Tuning a minibinder against PqqD from Sharpea azabuensis

A tryptophan on a helix is the most distinctive residue of this site on coenzyme PQQ synthesis protein D (PqqD). An arginine lies close by, and the neighbouring strands and loops offer a mostly hydrophobic surface rich in valine.

Target sequence: MHFIIHKGIVLTKVSNVNLLVATREAWDDCPYVIFLSPIEATFWHFIENGVEQEEIYKEIESNQKKDVLKSLYHLFIKKMKENGYIIGEED

The starting minibinder, 86 residues long: MKLPRKVKKELLKIFKALEGMDREEAIKFLFDFLKKVEEGKLEVKLTEEEKETAKKYIIIMIAFLELDDPEFNKELLDELKKKVSQ

This is the structural model for those sequences.
């Protein structure tokens, strides 16, 4: 299973600060800009490339801080869904 | 939430300075201004919280300009200017 993202979302980086920027295709559905932490930008990079959730969880489970990373990932997914950046799932 | 008065004043100075600049000039100006905020070289003294707020808005302006869509970039900057002016 992998997430489906809204069209017209661009991950960009300015002075080492990560942002999601909504282009015209997404303006009616998403905030124009949100800031991402470095770990949130990594999560978005995987999702925008269609990485399967099982693979993302395998990476998290292999880390010594897996409980923290798992919580951050769940909060990140919730935030992306609530703001309209993630619009669905596909098997 | 309203911007701190000092931050609002600095951001409005930026919008005025951007009038008459092309995209590349504006980006360079904004990076230079961002550096001044970080180094505390503005005429007005900002608290750390005020500096962080100003930096966020400047970073947003740079991100909008770096989108390679001039009409879209202008629309986004105009929306940001309206928000700052409230």
């Amino acid at each position: 299973m992998h997430f489906i993202i809204h069209k017209g979302i661009v991950l960009t980086k300015v002075s080492n600060v990560n942002l999601l920027v909504a282009t015209r295709e997404a303006w009616d559905d998403c905030p124009y800009v949100i800031f991402l932490s470095p770990i949130e930008a990594t999560f978005w990079h995987f999702i925008e490339n269609g990485v399967e959730q099982e693979e993302i969880y395998k990476e998290i489970e292999s880390n010594q801080k897996k409980d923290v990373l798992k919580s951050l990932y769940h909060l990140f997914i919730k935030k992306m869904k609530e703001n309209g950046y993630i619009i669905g799932e596909e098997d | 939430m309203k911007l701190p008065r000092k931050v609002k004043k600095e951001l409005l100075k930026i919008f005025k300075a951007l009038e008459g600049m092309d995209r590349e000039e504006a980006i360079k100006f904004l990076f230079d201004f961002l550096k001044k905020v970080e180094e505390g070289k503005l005429e007005v003294k900002l608290t750390e919280e005020e500096k962080e707020t100003a930096k966020k808005y400047i970073i947003i302006m740079i991100a909008f300009l770096e989108l390679d869509d001039p009409e879209f970039n202008k629309e986004l900057l105009d929306e940001l200017k309206k928000k700052v002016s409230q």

All structures and binding effects here are computed, not measured. At the start, binder helix 3 lays Lys56, Ile59, Ile60, Ile62 and Phe64 across target Val14, Val17, Leu19, Val21, Val33 and Phe35. Phe31 reaches target Val14 from binder helix 2, while helix 4 meets target Thr23, Arg24, Trp27 and Tyr32. Mutations are always in the binder, and each variant is built on and compared with the best design so far, the reference.

The first variant combines Ile60Val and Phe64Tyr in helix 3, and the predicted effect is neutral. The smaller valine still reaches target Val33 and Phe35, and tyrosine rests on target Val21 as phenylalanine did. Binder Asp69 gains a salt bridge to target Arg24, but the starting design remains the reference.

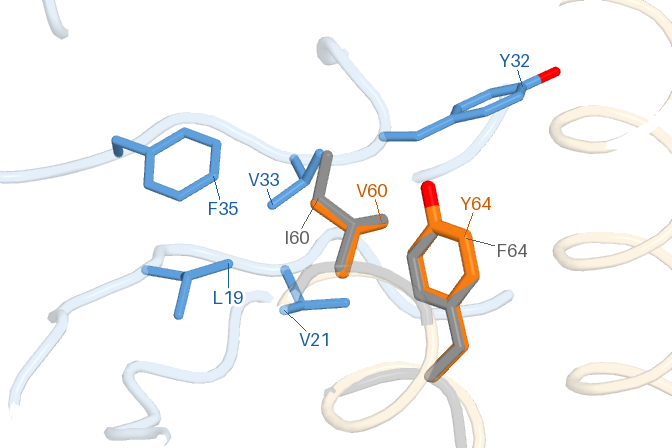
Ile60Val and Phe64Tyr near target Val21, Val33 and Phe35, with old side chains gray, new ones orange and target residues blue. In every panel, a dashed line is a polar contact in that particular model; the description keeps to bonds found in a majority of the models.

Glu66Lys in helix 3 and Glu75Arg in helix 4 together have a positive predicted effect. Position 66 only grazes the target around Lys13, before and after. Position 75 stays against target Trp27 but gives up its salt bridge to Arg24, so the contacts do not explain the gain. Both mutations are carried forward.

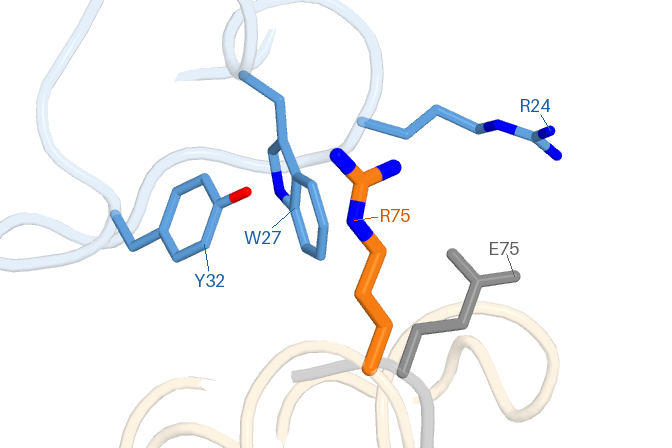
Glu75Arg beside target Arg24, Trp27 and Tyr32.

For Phe72Lys, alone in helix 4, the predicted effect is strongly negative. Phenylalanine lies against target Arg24 and Trp27, and lysine touches both, plus Thr23. Touching the same residues is evidently not enough: a flexible, positive side chain is probably a poor substitute for a flat ring beside an arginine and a tryptophan.

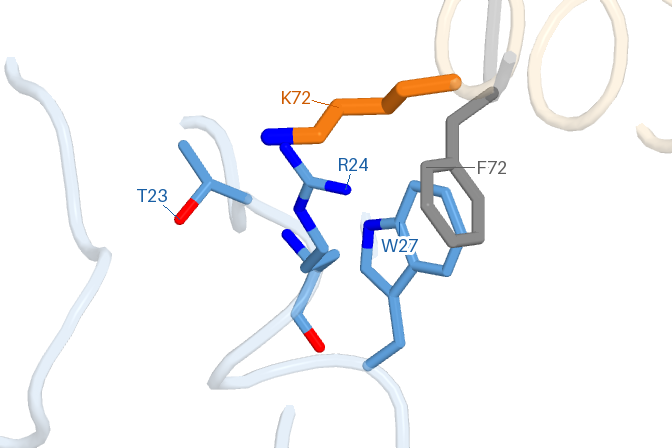
Phe72Lys with target Thr23, Arg24 and Trp27.

Pairing Phe31Tyr with Phe64Leu gives a negative predicted effect. Either ring at 31 contacts target Val14, whereas leucine at 64 only brushes target Val21 and Val33, giving up phenylalanine's packing against the latter. That looser fit is a plausible cause, though this pair alone cannot establish it.

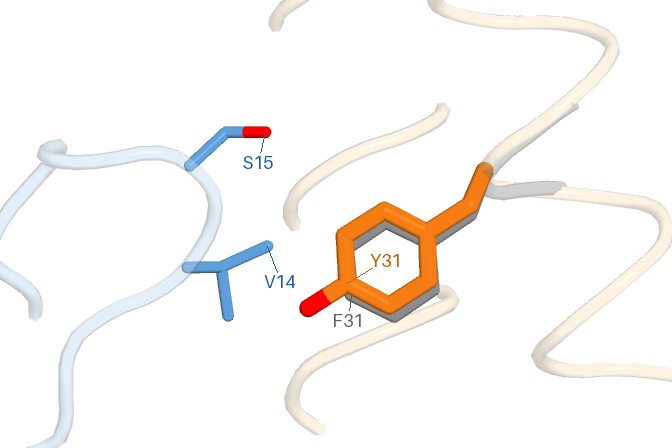
Phe31Tyr next to target Val14 and Ser15.

With Phe31Tyr by itself, the predicted effect is positive, which points to Phe64Leu as the liability in the previous pair. The ring stays on target Val14, with no evident partner for its hydroxyl. Binder Ala63 now meets target Leu19, while Arg75 leaves target Trp27 for the vicinity of the like-charged Arg24, and Leu76 loses target Tyr32. These mixed shifts offer no clear explanation, but Tyr31 joins the reference.

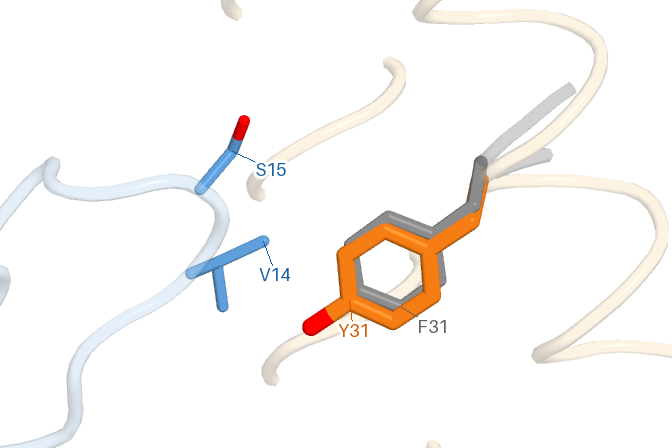
Phe31Tyr and the nearby target residues Val14 and Ser15.

Next come Tyr31His and Ile59Tyr, with essentially no predicted effect. Histidine loosens the contact with target Val14, while tyrosine at 59 covers the same target residues as isoleucine: Val14, Val17, Leu19 and Phe35. That patch seems to have room for a ring, although opposing effects could be cancelling. Neither mutation is kept.

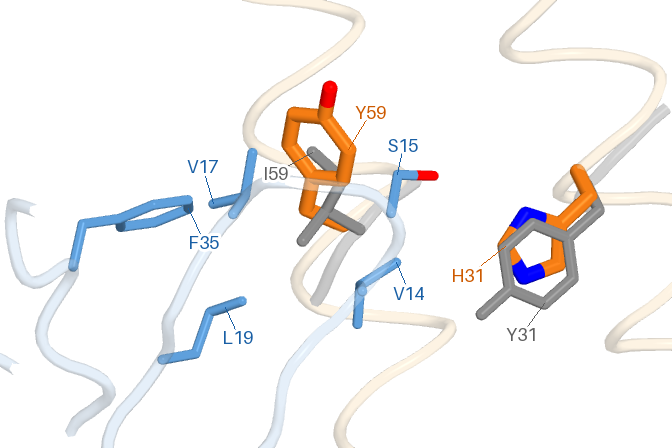
Ile59Tyr and Tyr31His among target Val14, Ser15, Val17, Leu19 and Phe35.

The predicted effect of Leu76Gln with Lys81Arg, both in helix 4, is positive. Glutamine keeps leucine's contact with target Trp27, and neither residue at 81 engages the target consistently. Binder Phe64 now also reaches target Trp27, and binder Leu67 moves from target Val21 to Thr23. This repacking may underlie the gain, which cannot be assigned to either mutation. Both enter the reference.

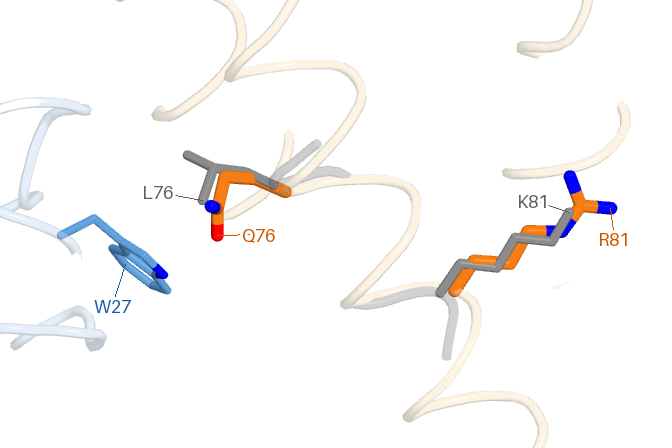
Leu76Gln and Lys81Arg, shown with target Trp27.

When Phe72Leu is combined with Gln76Tyr, the predicted effect is negative. Leucine retains target Thr23 but loses Arg24 and Trp27. Tyrosine at 76 keeps target Trp27 and adds Tyr32 and a hydrogen bond to the backbone of Ala22. These additions apparently fail to make up for the missing ring at 72.

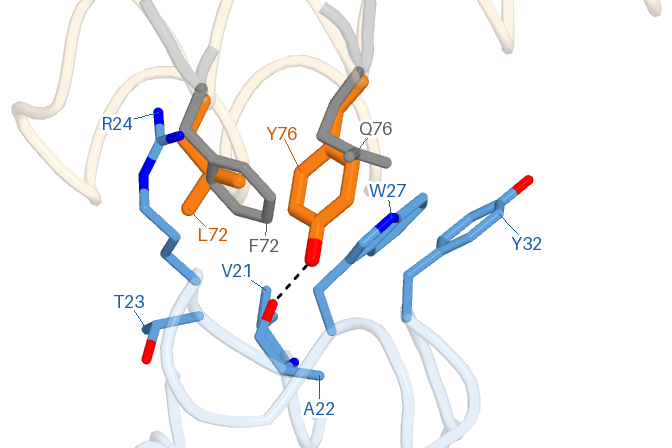
Phe72Leu and Gln76Tyr near target Ala22, Thr23, Arg24, Trp27 and Tyr32.

Lys56Gly plus Phe72Val has a large negative predicted effect. Glycine removes the side chain that lay against target Phe35, and valine at 72 holds target Trp27 but not Thr23 or Arg24. Both new residues are also less favorable in helices, so lost packing and a less stable fold may each contribute.

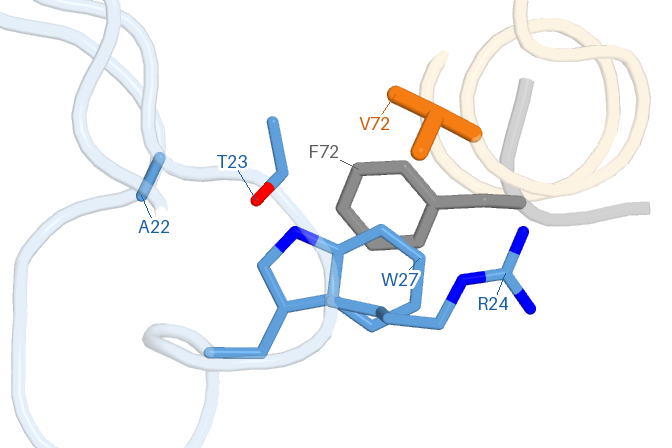
Phe72Val beside target Thr23, Arg24 and Trp27.

For Ala63Arg with Phe72Tyr, the predicted effect is again strongly negative. The binder cannot be placed reliably on the target, so there are no new contacts to interpret. Binder Ala63 faces target Leu19 in the reference, where a long, charged side chain probably fits badly, but the tyrosine may share the blame.

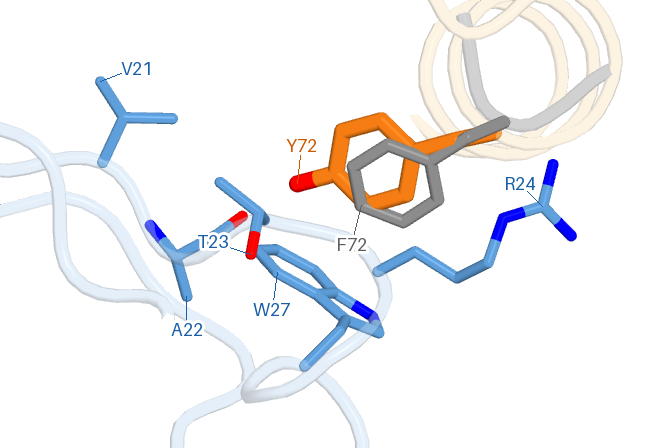
Phe72Tyr, laid onto the reference pose, with target Thr23, Arg24 and Trp27.

Two helix 3 mutations, Ala63Leu and Lys66Glu, produce a sharply negative predicted effect. Leucine touches target Val14, Val21 and Val33 as well as Leu19, yet binder Tyr31 and Leu67 lose contacts, as if the added bulk wedges the surfaces apart. Glutamate also drops the hydrogen bond that Lys66 makes in the reference to the backbone of target Lys13. Either change could be responsible.

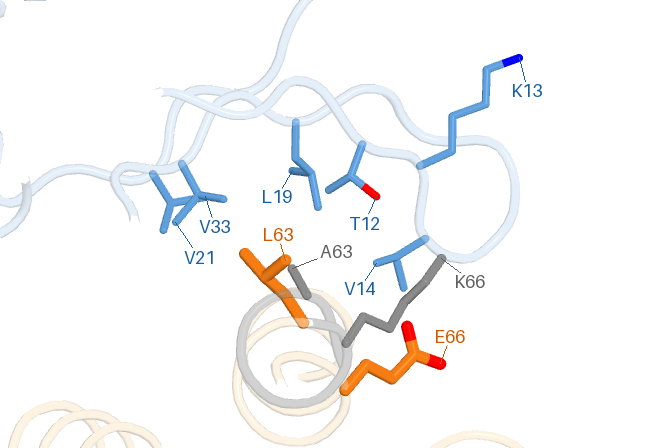
Ala63Leu and Lys66Glu among target Lys13, Val14, Leu19, Val21 and Val33.

The variant carrying Phe64Ile and Glu71Asp shows a strongly negative predicted effect. Phenylalanine spans target Val21, Trp27 and Val33, whereas isoleucine makes no lasting contact. In helix 4, aspartate turns a marginal contact with target Arg24 into a salt bridge, but the lost aromatic packing seems to matter more.

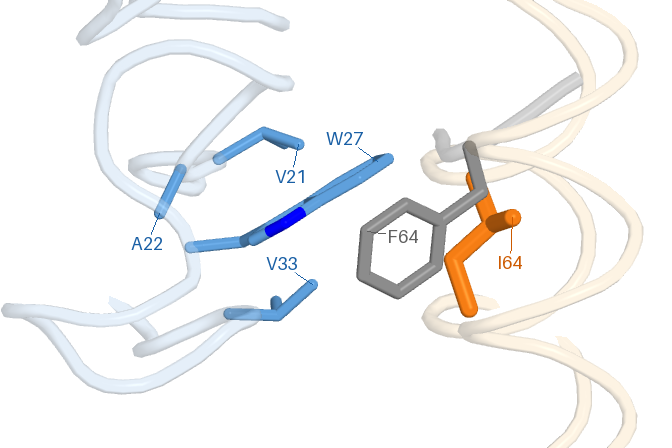
Phe64Ile with target Val21, Trp27 and Val33.

Tyr31Lys and Phe72Lys together have a heavily negative predicted effect. Lysine at 31 lets go of target Val14, and lysine at 72 keeps target Arg24 and Trp27 but not Thr23. Since Phe72Lys is very costly alone in an earlier reference, it could account for this result.

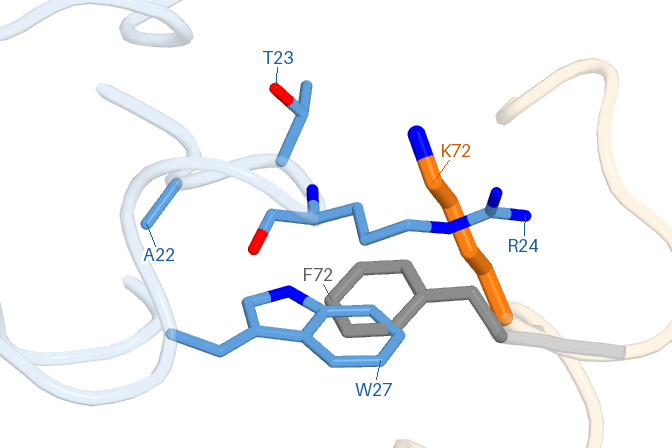
Phe72Lys near target Ala22, Thr23, Arg24 and Trp27.

With Tyr31Phe and Phe72Trp, the predicted effect is negative by a wide margin. The first undoes an earlier gain, though it still contacts target Val14. The larger ring at 72 keeps target Thr23 and Arg24 but loses Trp27, suggesting that shape matters here as well as aromatic character.

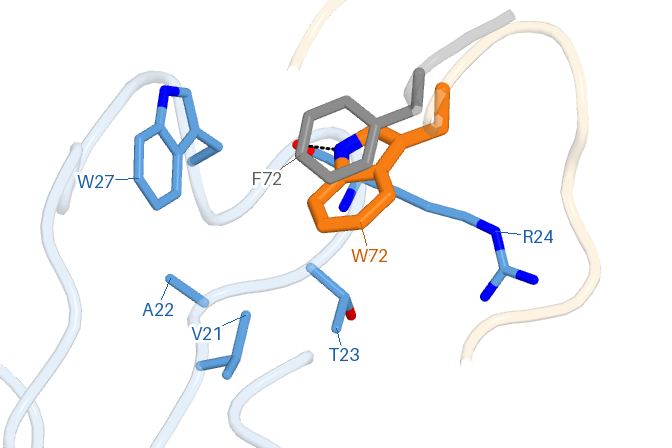
Phe72Trp alongside target Thr23, Arg24 and Trp27.

Asp69Gln, in the loop before helix 4, comes with Phe72Glu, and their predicted effect is strongly negative. Glutamine forfeits the salt bridge to target Arg24 and only skims Thr23. Glutamate at 72 still touches target Thr23, Arg24 and Trp27, but moving the negative charge there apparently cannot replace the original salt bridge and ring.

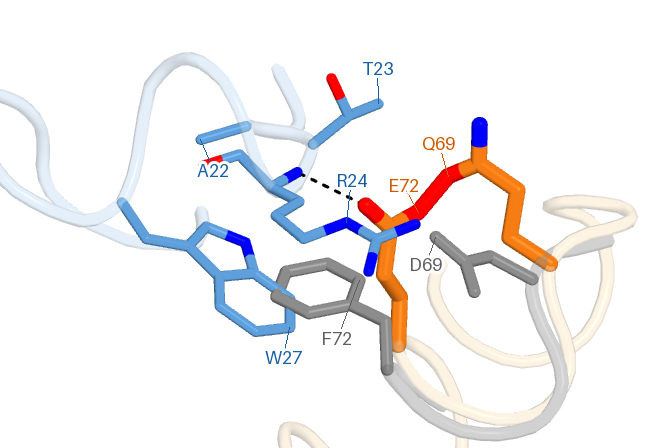
Phe72Glu and Asp69Gln with target Thr23, Arg24 and Trp27.

Combining Ala63Arg with Gln76Asn yields a large negative predicted effect. No dependable binding arrangement emerges, so the fate of their contacts with target Leu19 and Trp27 is unknown. Both variants containing Arg63 behave this way, which implicates the arginine without isolating it.

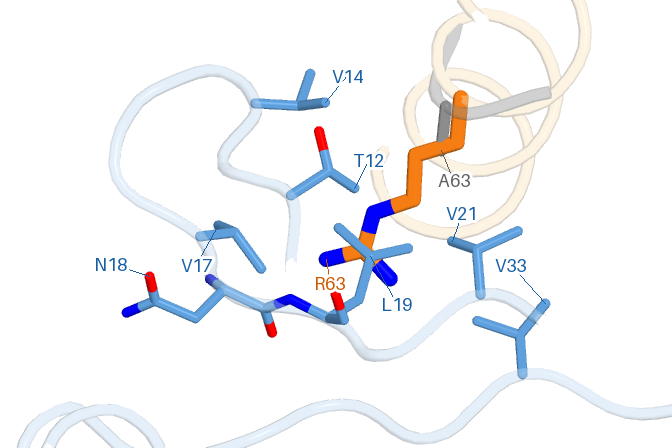
Ala63Arg, laid onto the reference pose, among target Val14, Leu19, Val21 and Val33.

Tyr31Lys with Ile62Val is about neutral in its predicted effect. Lysine again loses target Val14, while valine at 62 maintains its own contact with that residue. Binder Lys66 gains a hydrogen bond to target Thr12, which may compensate. The ring at 31 looks dispensable in this pairing, but the reference is unchanged.

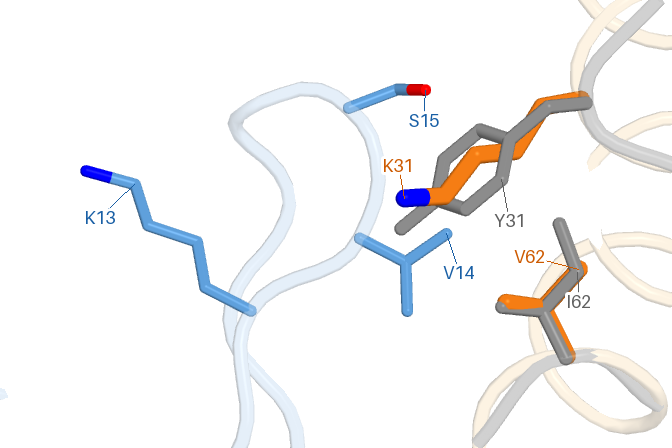
Ile62Val and Tyr31Lys beside target Lys13, Val14 and Ser15.

The predicted effect of Ile59Thr with Phe72Ile is strongly negative. Threonine retains target Val14, Val17, Leu19 and Phe35, but brings a hydroxyl into that nonpolar patch. Isoleucine at 72 loses target Arg24, and binder Phe64 slips off target Trp27 and Val33. Added polarity and disturbed packing are both plausible causes.

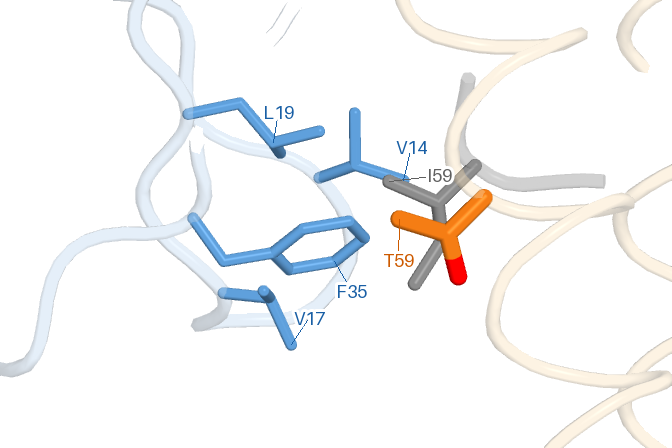
Ile59Thr against target Val14, Val17, Leu19 and Phe35.

Leu34Gln, alone in helix 2, has no appreciable predicted effect. Glutamine converts a glancing contact with target Ser15 into a hydrogen bond, and binder Arg75 gains a salt bridge to target Asp28. Such polar contacts may do little more than repay the cost of displacing water. The mutation is not kept.

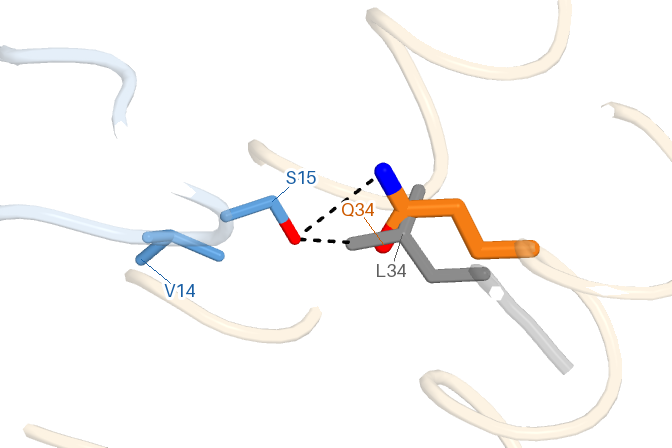
Leu34Gln near target Val14 and Ser15.

The best design overall carries Phe31Tyr, Glu66Lys, Glu75Arg, Leu76Gln and Lys81Arg. Relative to the start, their combined predicted effect is strongly positive, and the interface is modelled with confidence.

Its sequence: MKLPRKVKKELLKIFKALEGMDREEAIKFLYDFLKKVEEGKLEVKLTEEEKETAKKYIIIMIAFLKLDDPEFNKRQLDELRKKVSQ

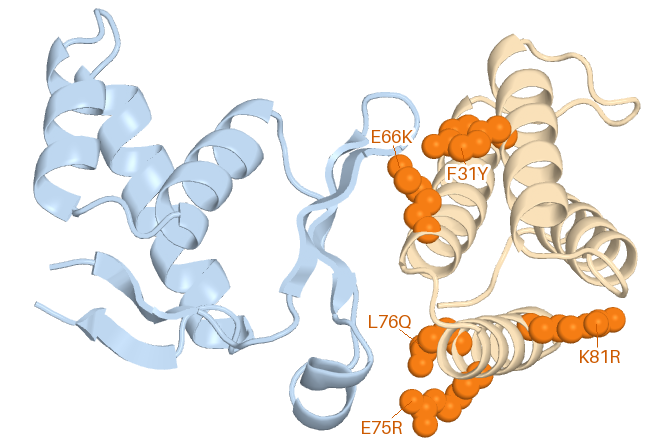
The whole final complex, with the target pale blue, the binder pale orange and side chains that differ from the start as orange spheres.

For this target, the predictions favor two binder phenylalanines around its Trp27. Phe72 also covers target Thr23 and Arg24, and every variant replacing it fares worse, although only lysine is tested alone. Phe64 also covers target Val21 and Val33. Tyrosine appears tolerated there in the starting design, whereas variants with leucine or isoleucine lose packing and predicted binding.

Along the target's strands, the predictions favor a small Ala63 facing target Leu19, with hydrophobic side chains at binder positions 59, 60 and 62, where size seems more flexible. Tyrosine is preferred to phenylalanine at 31, by target Val14. Around this core, the best design has Lys56 on target Phe35, Lys66 bonded to the backbone of target Lys13, Asp69 paired with target Arg24, and Gln76 against target Trp27. The predictions argue against bulk or charge at 63, and against giving up either phenylalanine's ring in exchange for an extra hydrogen bond or salt bridge.